The target is human MKRN2 opposite strand protein (MKRN2OS): MHCAEAGKALIKFNHCEKYIYSFSVPQCCPLCQQDLGSRKLEDAPVSIANPFTNGHQEKCSFLLRPTQGTFLREYDGRSDLHVGITNTNGVVYNYSAHGVQRDGEGWEESISIPLLQPNMYGMMEQWDKYLEDFSTSGAWLPHRYEDNHHNCYSYALTFINCVLMAEGRQQLDKGEFTEKYVVPRTRLASKFITLYRAIREHGFYVTDCPQQQAQPPEGGGLC

The starting antibody Fv, with heavy (HC) and light (LC) chains each numbered sequentially: VH: QVQLVQSGAEVKKPGATVKISCKVSGYTFTNYYMHWVQQAPGKGLEWMGYINPNKGYTKYDPKFQGRVTITADTSTDTAYMELSSLRSEDTAVYYCARGGSYDWYEGMNAFDYWGQGTLVTVSS VL: DIVMTQSPDSLAVSLGERATINCKSSQSVLYSSNNKNYLAWYQQKPGQPPKLLIYWASTRESGVPDRFSGSGSGTDFTLTISSLQAEDVAVYYCQQYYDYWTFGQGTKLEQL

This is the structural model for those sequences.
Amino acid sequence: MHCAEAGKALIKFNHCEKYIYSFSVPQCCPLCQQDLGSRKLEDAPVSIANPFTNGHQEKCSFLLRPTQGTFLREYDGRSDLHVGITNTNGVVYNYSAHGVQRDGEGWEESISIPLLQPNMYGMMEQWDKYLEDFSTSGAWLPHRYEDNHHNCYSYALTFINCVLMAEGRQQLDKGEFTEKYVVPRTRLASKFITLYRAIREHGFYVTDCPQQQAQPPEGGGLC
Amino acid sequence: QVQLVQSGAEVKKPGATVKISCKVSGYTFTNYYMHWVQQAPGKGLEWMGYINPNKGYTKYDPKFQGRVTITADTSTDTAYMELSSLRSEDTAVYYCARGGSYDWYEGMNAFDYWGQGTLVTVSS
Amino acid sequence: DIVMTQSPDSLAVSLGERATINCKSSQSVLYSSNNKNYLAWYQQKPGQPPKLLIYWASTRESGVPDRFSGSGSGTDFTLTISSLQAEDVAVYYCQQYYDYWTFGQGTKLEQL
């Protein structure tokens, strides 16, 4: 059930001077009961893309998932997130107190940040080798794991910075990567989760203006 | 206002080396990539390479790899391009051009500001 | 290498008429993750450096007149000058910056 809903989009349409969110345009307006059948709405419905993807279909990407459970069903916006990096076959390399794991499953509902940018595609041919060599170094043994300074996030970011250095690009510090690339995506995910759950429970969600929309989470602990 | 000012024209013999400067003003030199472009007389544009002035990282077109060296002096806000083992076909105007900022997704970009160009003539 | 091919090599257009320059890349320059085409257009007048007109295929650089527009996606791109002015006589280059920075061979635009 969870995987079947991972690619499902939401729609927003305007009726009765409200923004109405649902999975599809209903037969009747849920507020005034007017038939919306074959008549066009005054404004076209807007599609809201699902921010979650099957991480095992993502190549060379930074992935986030909740440490426990899934985003749509269980994530509370404050619990820890776990991170990993996909190889070219969608295998997720991730570091924990158990060392580096190479997961073929478990990341089917993930936030994805593509790591190969234009002018880096020569790296794709070497990506799997670099990721494997990086992962088998003594730095990422199980006993070296430490929650604050040597964790899943520092593993992923250290690898990213090794790739950037090899490509002659500016390296990223943790704060910069988090604020520019992670937080905006977790904010969108939080808004989507709120809408999705309300629509699942009530059939639709209504707001007066965009400024009343839920705030994204502050991104819970990473690793 | 952004300005890229290049050193003056040069006449060189085959086998010699030329070093062209590009002094910038009007922006923070260490926040943008600097590129170098060759234009032979009556011909099109050929990208040569870039430098990240903040870290000194470079990337070169394979056509020029081994003969071109791009450097930056952050104390004078000046980039340099040195081309060695000059040949007659290296006779061209050489441009410095400002690339994108260091944004990960959009930092590799087109060239919004160009130097005035430096003619290098290679003749025996 | 991504090869950029412009057509035509030269073009003569009357003042006030539309000019159209085409550019084709040997590979797609569309990055699907940000939905941007890594394609630019430059104008170069005799004795001057190139001047950026368009980037991301269709975004006009600041100060570039509205008569210049870019369109296309993937491998096929077009620069359009809706009403030619005398000062538009120049050589025009397309450039991809998806993988390295390669330029088209140029299109010379002349007043008919």
């Amino acid at each position: 059930m969870h995987c079947a809903e991972a690619g499902k989009a939401l729609i927003k349409f305007n009726h009765c001077e409200k923004y109405i969110y649902s999975f599809s345009v209903p037969q009747c307006c849920p507020l005034c009961q007017q038939d919306l059948g074959s008549r066009k709405l005054e404004d076209a419905p807007v599609s809201i893309a699902n921010p979650f993807t099957n991480g095992h279909q993502e190549k060379c990407s930074f992935l986030l998932r909740p440490t426990q459970g899934t985003f749509l069903r269980e994530y509370d916006g404050r619990s820890d997130l776990h991170v990993g990096i996909t190889n070219t076959n969608g295998v997720v390399y991730n570091y924990s107190a158990h060392g580096v794991q190479r997961d073929g499953e478990g990341w089917e509902e993930s936030i994805s940040i593509p790591l190969l940018q234009p002018n880096m595609y020569g790296m794709m041919e070497q990506w799997d080798k670099y990721l494997e060599d990086f992962s088998t170094s003594g730095a990422w043994l199980p006993h070296r794991y430490e929650d604050n300074h040597h964790n899943c996030y520092s593993y992923a970011l250290t690898f990213i910075n090794c790739v950037l250095m090899a490509e002659g690009r500016q390296q990223l510090d943790k704060g910069e990567f988090t604020e520019k690339y992670v937080v905006p995506r977790t904010r969108l995910a939080s808004k989507f989760i709120t809408l999705y759950r309300a629509i699942r429970e009530h059939g639709f969600y209504v707001t007066d203006c965009p400024q009343q929309q839920a705030q994204p989470p502050e991104g819970g602990g990473l690793c | 206002q952004v300005q890229l000012v290049q050193s003056g024209a040069e006449v060189k013999k085959p086998g010699a080396t030329v070093k062209i400067s590009c002094k910038v003003s009007g922006y923070t030199f260490t926040n943008y990539y600097m590129h170098w472009v060759q234009q032979a007389p009556g011909k099109g544009l050929e990208w040569m390479g870039y430098i990240n002035p903040n870290k000194g990282y470079t990337k070169y077109d394979p056509k020029f790899q081994g003969r071109v060296t791009i450097t930056a002096d952050t104390s004078t806000d000046t980039a340099y391009m040195e081309l060695s083992s000059l040949r007659s076909e290296d006779t061209a105007v050489y441009y410095c051009a400002r690339g994108g900022s260091y944004d990960w997704y959009e930092g590799m970009n087109a060239f919004d500001y160009w130097g005035q160009g430096t003619l290098v003539t290679v003749s025996s | 290498d991504i090869v950029m091919t412009q057509s035509p090599d030269s073009l003569a257009v009357s003042l006030g008429e539309r000019a159209t320059i085409n550019c084709k890349s040997s590979q797609s320059v569309l990055y699907s993750s940000n939905n941007k085409n890594y394609l630019a257009w430059y104008q170069q007048k005799p004795g001057q450096p190139p001047k950026l007109l368009i980037y991301w295929a269709s975004t006009r650089e600041s100060g570039v007149p509205d008569r210049f527009s870019g369109s296309g996606s993937g491998t096929d791109f077009t620069l359009t000058i809706s009403s030619l002015q005398a000062e538009d006589v120049a050589v025009y280059y397309c450039q991809q910056y998806y993988d390295y920075w390669t330029f088209g061979q140029g299109t010379k635009l002349e007043q008919l």

All structures and binding effects here are computed; none is measured.

Problem: HC N52 hydrogen-bonds to target Q170, HC D103 grazes target Y181, and HC M108 rests against target R169. HC Y105 contacts target Q117, Y181 and the P114 backbone. How would a variant carrying HC N52L, D103W, Y105Q and M108W fare?

Solution: Likely worse than the start, which remains the working design. No reliable pose emerges, and no single mutation can be blamed.

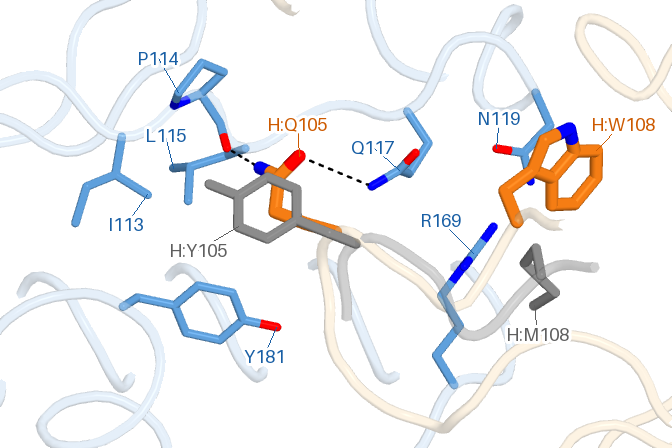
HC Y105Q and M108W (old side chains gray, new orange), with target residues including P114, Q117, R169 and Y181 (blue). In every panel, a dashed line is a polar contact in that particular model; the text goes by what most predictions agree on, which may be fewer bonds.

Problem: HC Y57 lies against target M165, G168 and R169, while LC Y98 touches target P118 and hydrogen-bonds to N119 and Y121. Do HC Y57S and LC Y98V loosen the binder's hold?

Solution: Yes, the predicted hold is reduced. The pose is uncertain, but losing two aromatic rings plausibly costs contact surface.

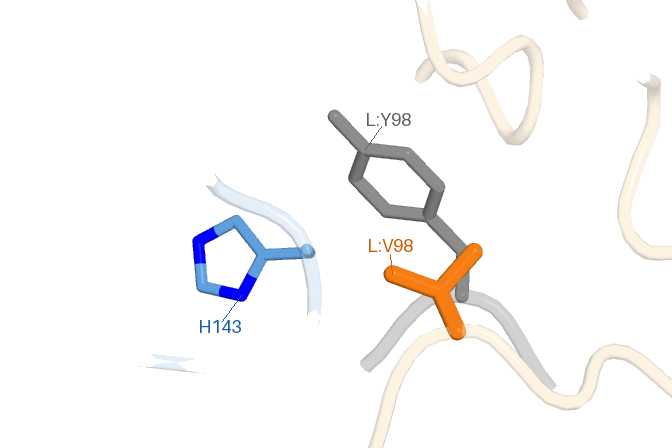
LC Y98V with target H143, the old binder overlaid on the new pose.

Problem: HC N31 has no stable contact, HC K55 leans on target Q170, and HC M108 on target R169. What is the effect of HC N31D, K55S and M108Y?

Solution: Unfavourable: modelled binding suffers. Without a dependable pose, the cause stays unclear.

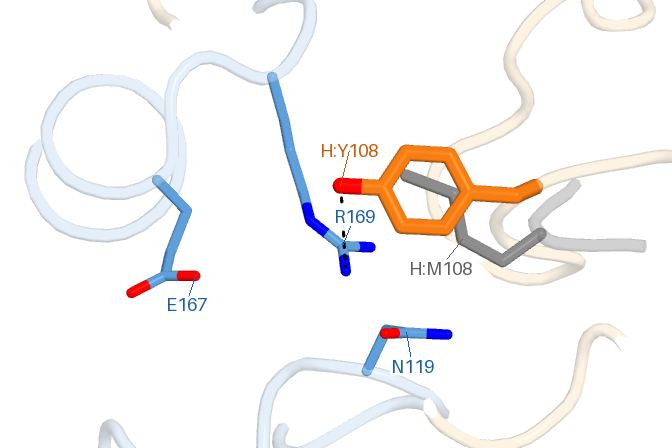
HC M108Y with target N119, E167 and R169.

Problem: LC S33 just brushes target P114. Does LC S33D, combined with HC N31D, K55S and M108D at the positions just described, make a weaker binder?

Solution: It is predicted to be stronger, in fact, and becomes the working design. LC D33 settles against target P114, HC S55 grazes target G168, and HC D31 and D108 lack stable contacts. Hydrogen bonds form from HC N52 to the target G168 backbone and from HC D103 to target Y181, while HC Y50 loses its bond to target E167.

Only HC D108 and LC D33 distinguish this from the previous variant. Their negative charge may suit a site containing target R169 and R185, though their contributions cannot be separated.

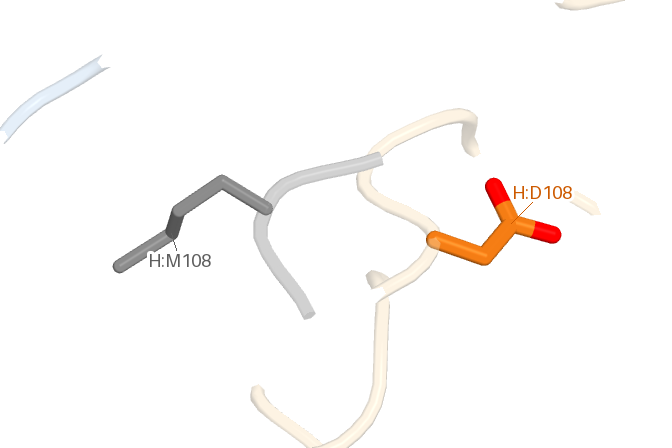
HC M108D, the old binder overlaid on the new pose, with no target residue close enough to draw.

Problem: HC Y105 now lies against target Q117 and Y181 and hydrogen-bonds to R185. Would binding suffer with HC Y105T?

Solution: Yes, predicted binding suffers greatly. No trustworthy pose results; threonine is probably too short to replace the ring's contacts.

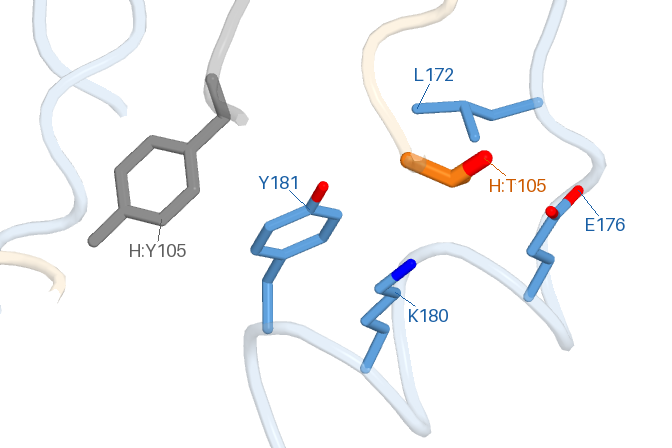
HC Y105T with target L172, E176, K180 and Y181, the old binder overlaid on the new pose.

Problem: HC S101, in CDR-H3, makes no lasting target contact. Is HC S101D expected to increase affinity?

Solution: Yes, an increase is expected, and the mutation is kept. The aspartate makes no lasting contact either, but HC Y33 gains a hydrogen bond to the target G168 backbone. The benefit may be indirect, through loop shape or charge.

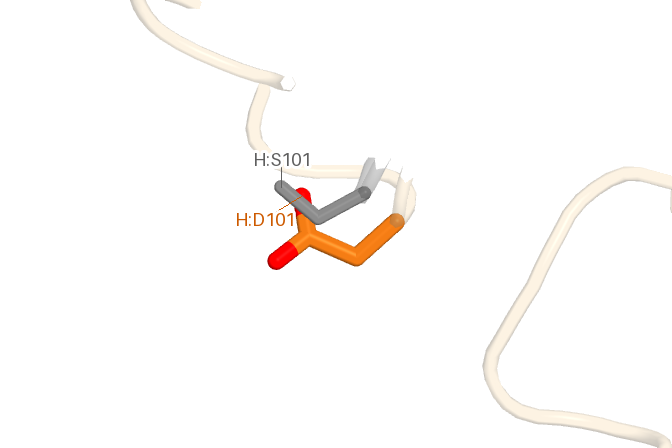
HC S101D, with no target residue close enough to draw.

Problem: HC H35, S55 and D101 lack steady contacts. How would HC H35Y, S55T and D101T fare against the working design?

Solution: Likely far worse. Of the new residues, only HC T55 reaches the target, grazing G168. HC K59 and W104 lose hydrogen bonds to the target backbone, and HC D103 loses a salt bridge to target K180. The bulkier HC Y35 might displace neighbouring loops, but its effect is not isolated.

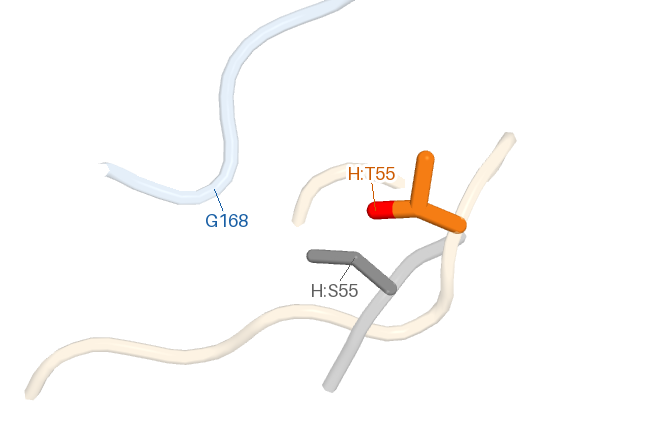
HC S55T with target G168.

Problem: Neither HC D101 nor HC G107 consistently touches the target. Do HC D101T and G107A reduce the hold?

Solution: Yes, the computed hold is greatly reduced, and the pose is unresolved. Glycine may permit a CDR-H3 backbone shape that alanine resists.

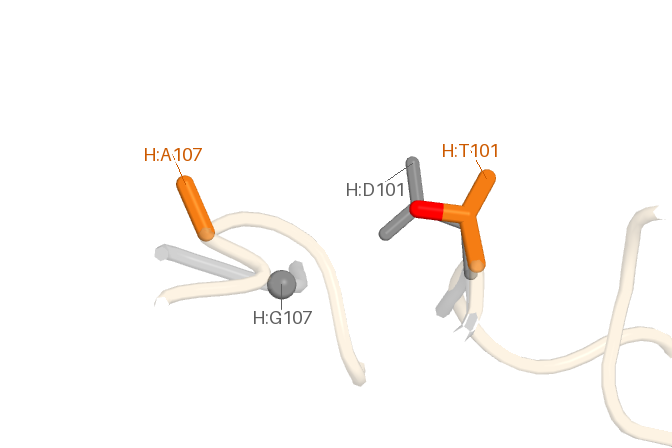
HC D101T and G107A, with no target residue close enough to draw.

Problem: HC G99 likewise has no steady contact. What is the effect of HC G99S with HC D101T?

Solution: Strongly unfavourable for predicted binding, with no reliable pose. Glycine loss may again disturb the loop, although the shared HC D101T is also a suspect.

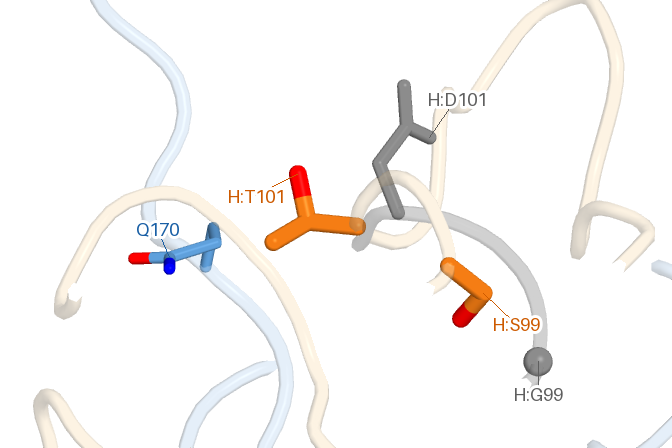
HC D101T and G99S with target Q170.

Problem: LC N34, like HC D101, has no stable partner on the target. Do HC D101T and LC N34H make a weaker binder?

Solution: No, the prediction is a stronger one, and both are kept. LC H34 hydrogen-bonds to target Q117, while HC T101 has no steady contact. The salt bridge from HC D103 to target K180 disappears here too, so it seems dispensable. Threonine can be accommodated, which points to its companion mutations in the preceding three variants.

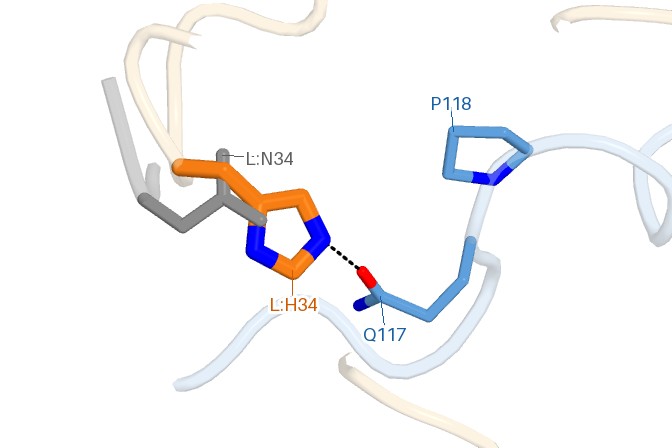
LC N34H with target Q117 and P118.

Problem: The LC Y100 backbone hydrogen-bonds to target N119, and LC W101 rests against the same residue. Would binding suffer with LC Y100L and W101E?

Solution: No, it is predicted to hold about steady; the working design stays unchanged. Leucine preserves the backbone bond, which needs no ring. LC E101, D33 and H34 lose contacts, perhaps offset by a salt bridge gained between HC K59 and target E167.

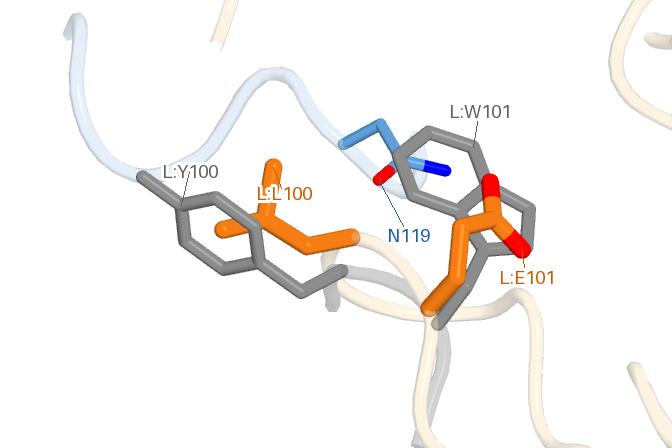
LC Y100L and W101E with target N119.

Problem: HC D31 has no stable contact, and LC H34 hydrogen-bonds to target Q117. Are HC D31E and LC H34N expected to increase affinity?

Solution: Yes, a slight increase is expected, and both are carried forward. Neither new residue holds a contact, but HC K59 gains the salt bridge to target E167 and HC D108 meets target N119. The histidine's bond appears unnecessary.

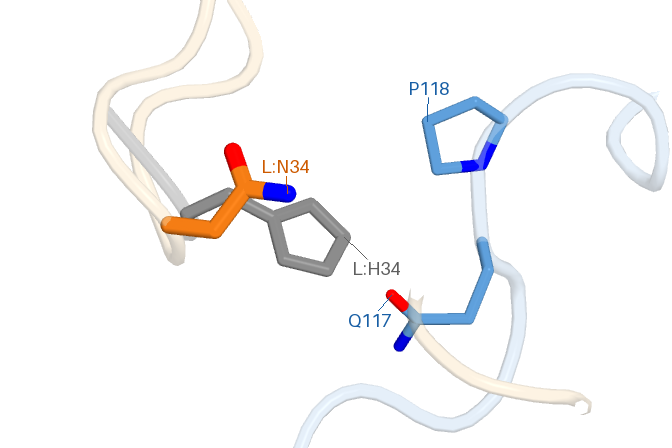
LC H34N with target Q117 and P118.

Problem: HC W104 hydrogen-bonds to the target L115 backbone and nestles among target L115, Q117, M120, L164, L172, F177 and Y181. How would HC W104F fare?

Solution: Likely far worse than the working design. Phenylalanine loses target M120, F177 and the L115 hydrogen bond, while bonds to target G168 and E167 vanish elsewhere. New bonds to target Y181 and Q170 apparently cannot compensate. This largely hydrophobic pocket seems to need tryptophan's size and ring NH.

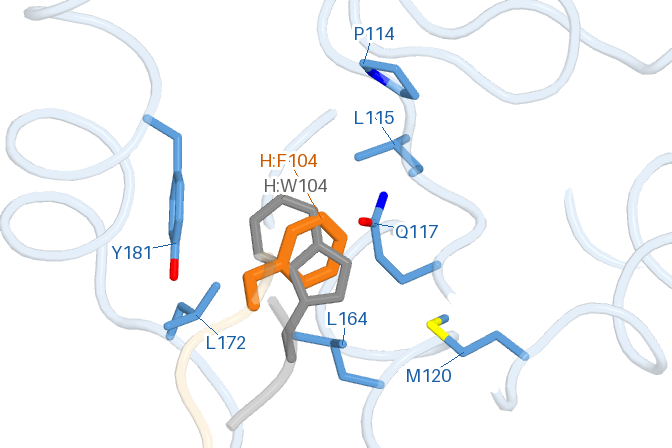
HC W104F with target residues including L115, M120, L164, L172 and Y181.

Problem: LC Y38 sits against target P118. Does LC Y38V reduce the hold?

Solution: Yes, the predicted hold drops sharply. No dependable pose is found, but aromatic rings stack well on proline, and valine probably cannot reach it.

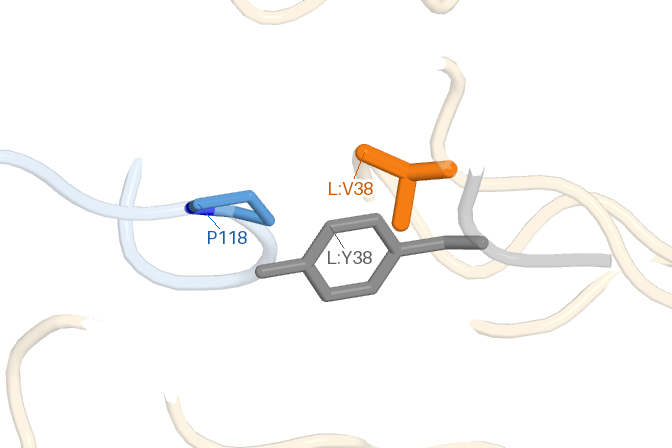
LC Y38V with target P118.

The best design overall carries HC N31E, K55S, S101T and M108D with LC S33D, and is predicted to bind far better than the start: VH: QVQLVQSGAEVKKPGATVKISCKVSGYTFTEYYMHWVQQAPGKGLEWMGYINPNSGYTKYDPKFQGRVTITADTSTDTAYMELSSLRSEDTAVYYCARGGTYDWYEGDNAFDYWGQGTLVTVSS VL: DIVMTQSPDSLAVSLGERATINCKSSQSVLYSDNNKNYLAWYQQKPGQPPKLLIYWASTRESGVPDRFSGSGSGTDFTLTISSLQAEDVAVYYCQQYYDYWTFGQGTKLEQL

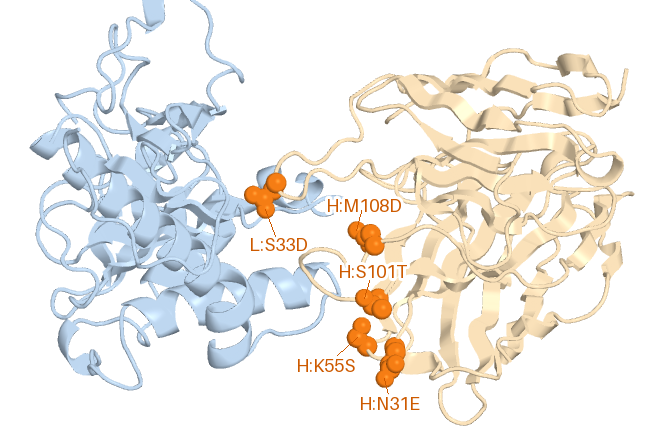
The final complex, target pale blue and binder pale orange, with side chains that differ from the start as orange spheres.

The predictions, whose final interface is moderately confident, favour an aromatic core: HC W104 in the pocket around target L115, L164 and F177, HC Y105 against target Q117 and Y181, and LC Y38 on target P118. Target N119 is held by the backbone of LC Y97, Y98 and Y100, and the side chains of LC Y100 and W101 appear replaceable.

Around this core, they favour complementary charges: HC D108 pairs with target R169, LC D33 with target R185, and HC K59 with target E167, although none is tested alone. They disfavour shrinking the core aromatics. Less certainly, since these changes come in combinations, they also disfavour removing the HC Y57 and LC Y98 rings, enlarging HC H35, and replacing HC G99 or G107.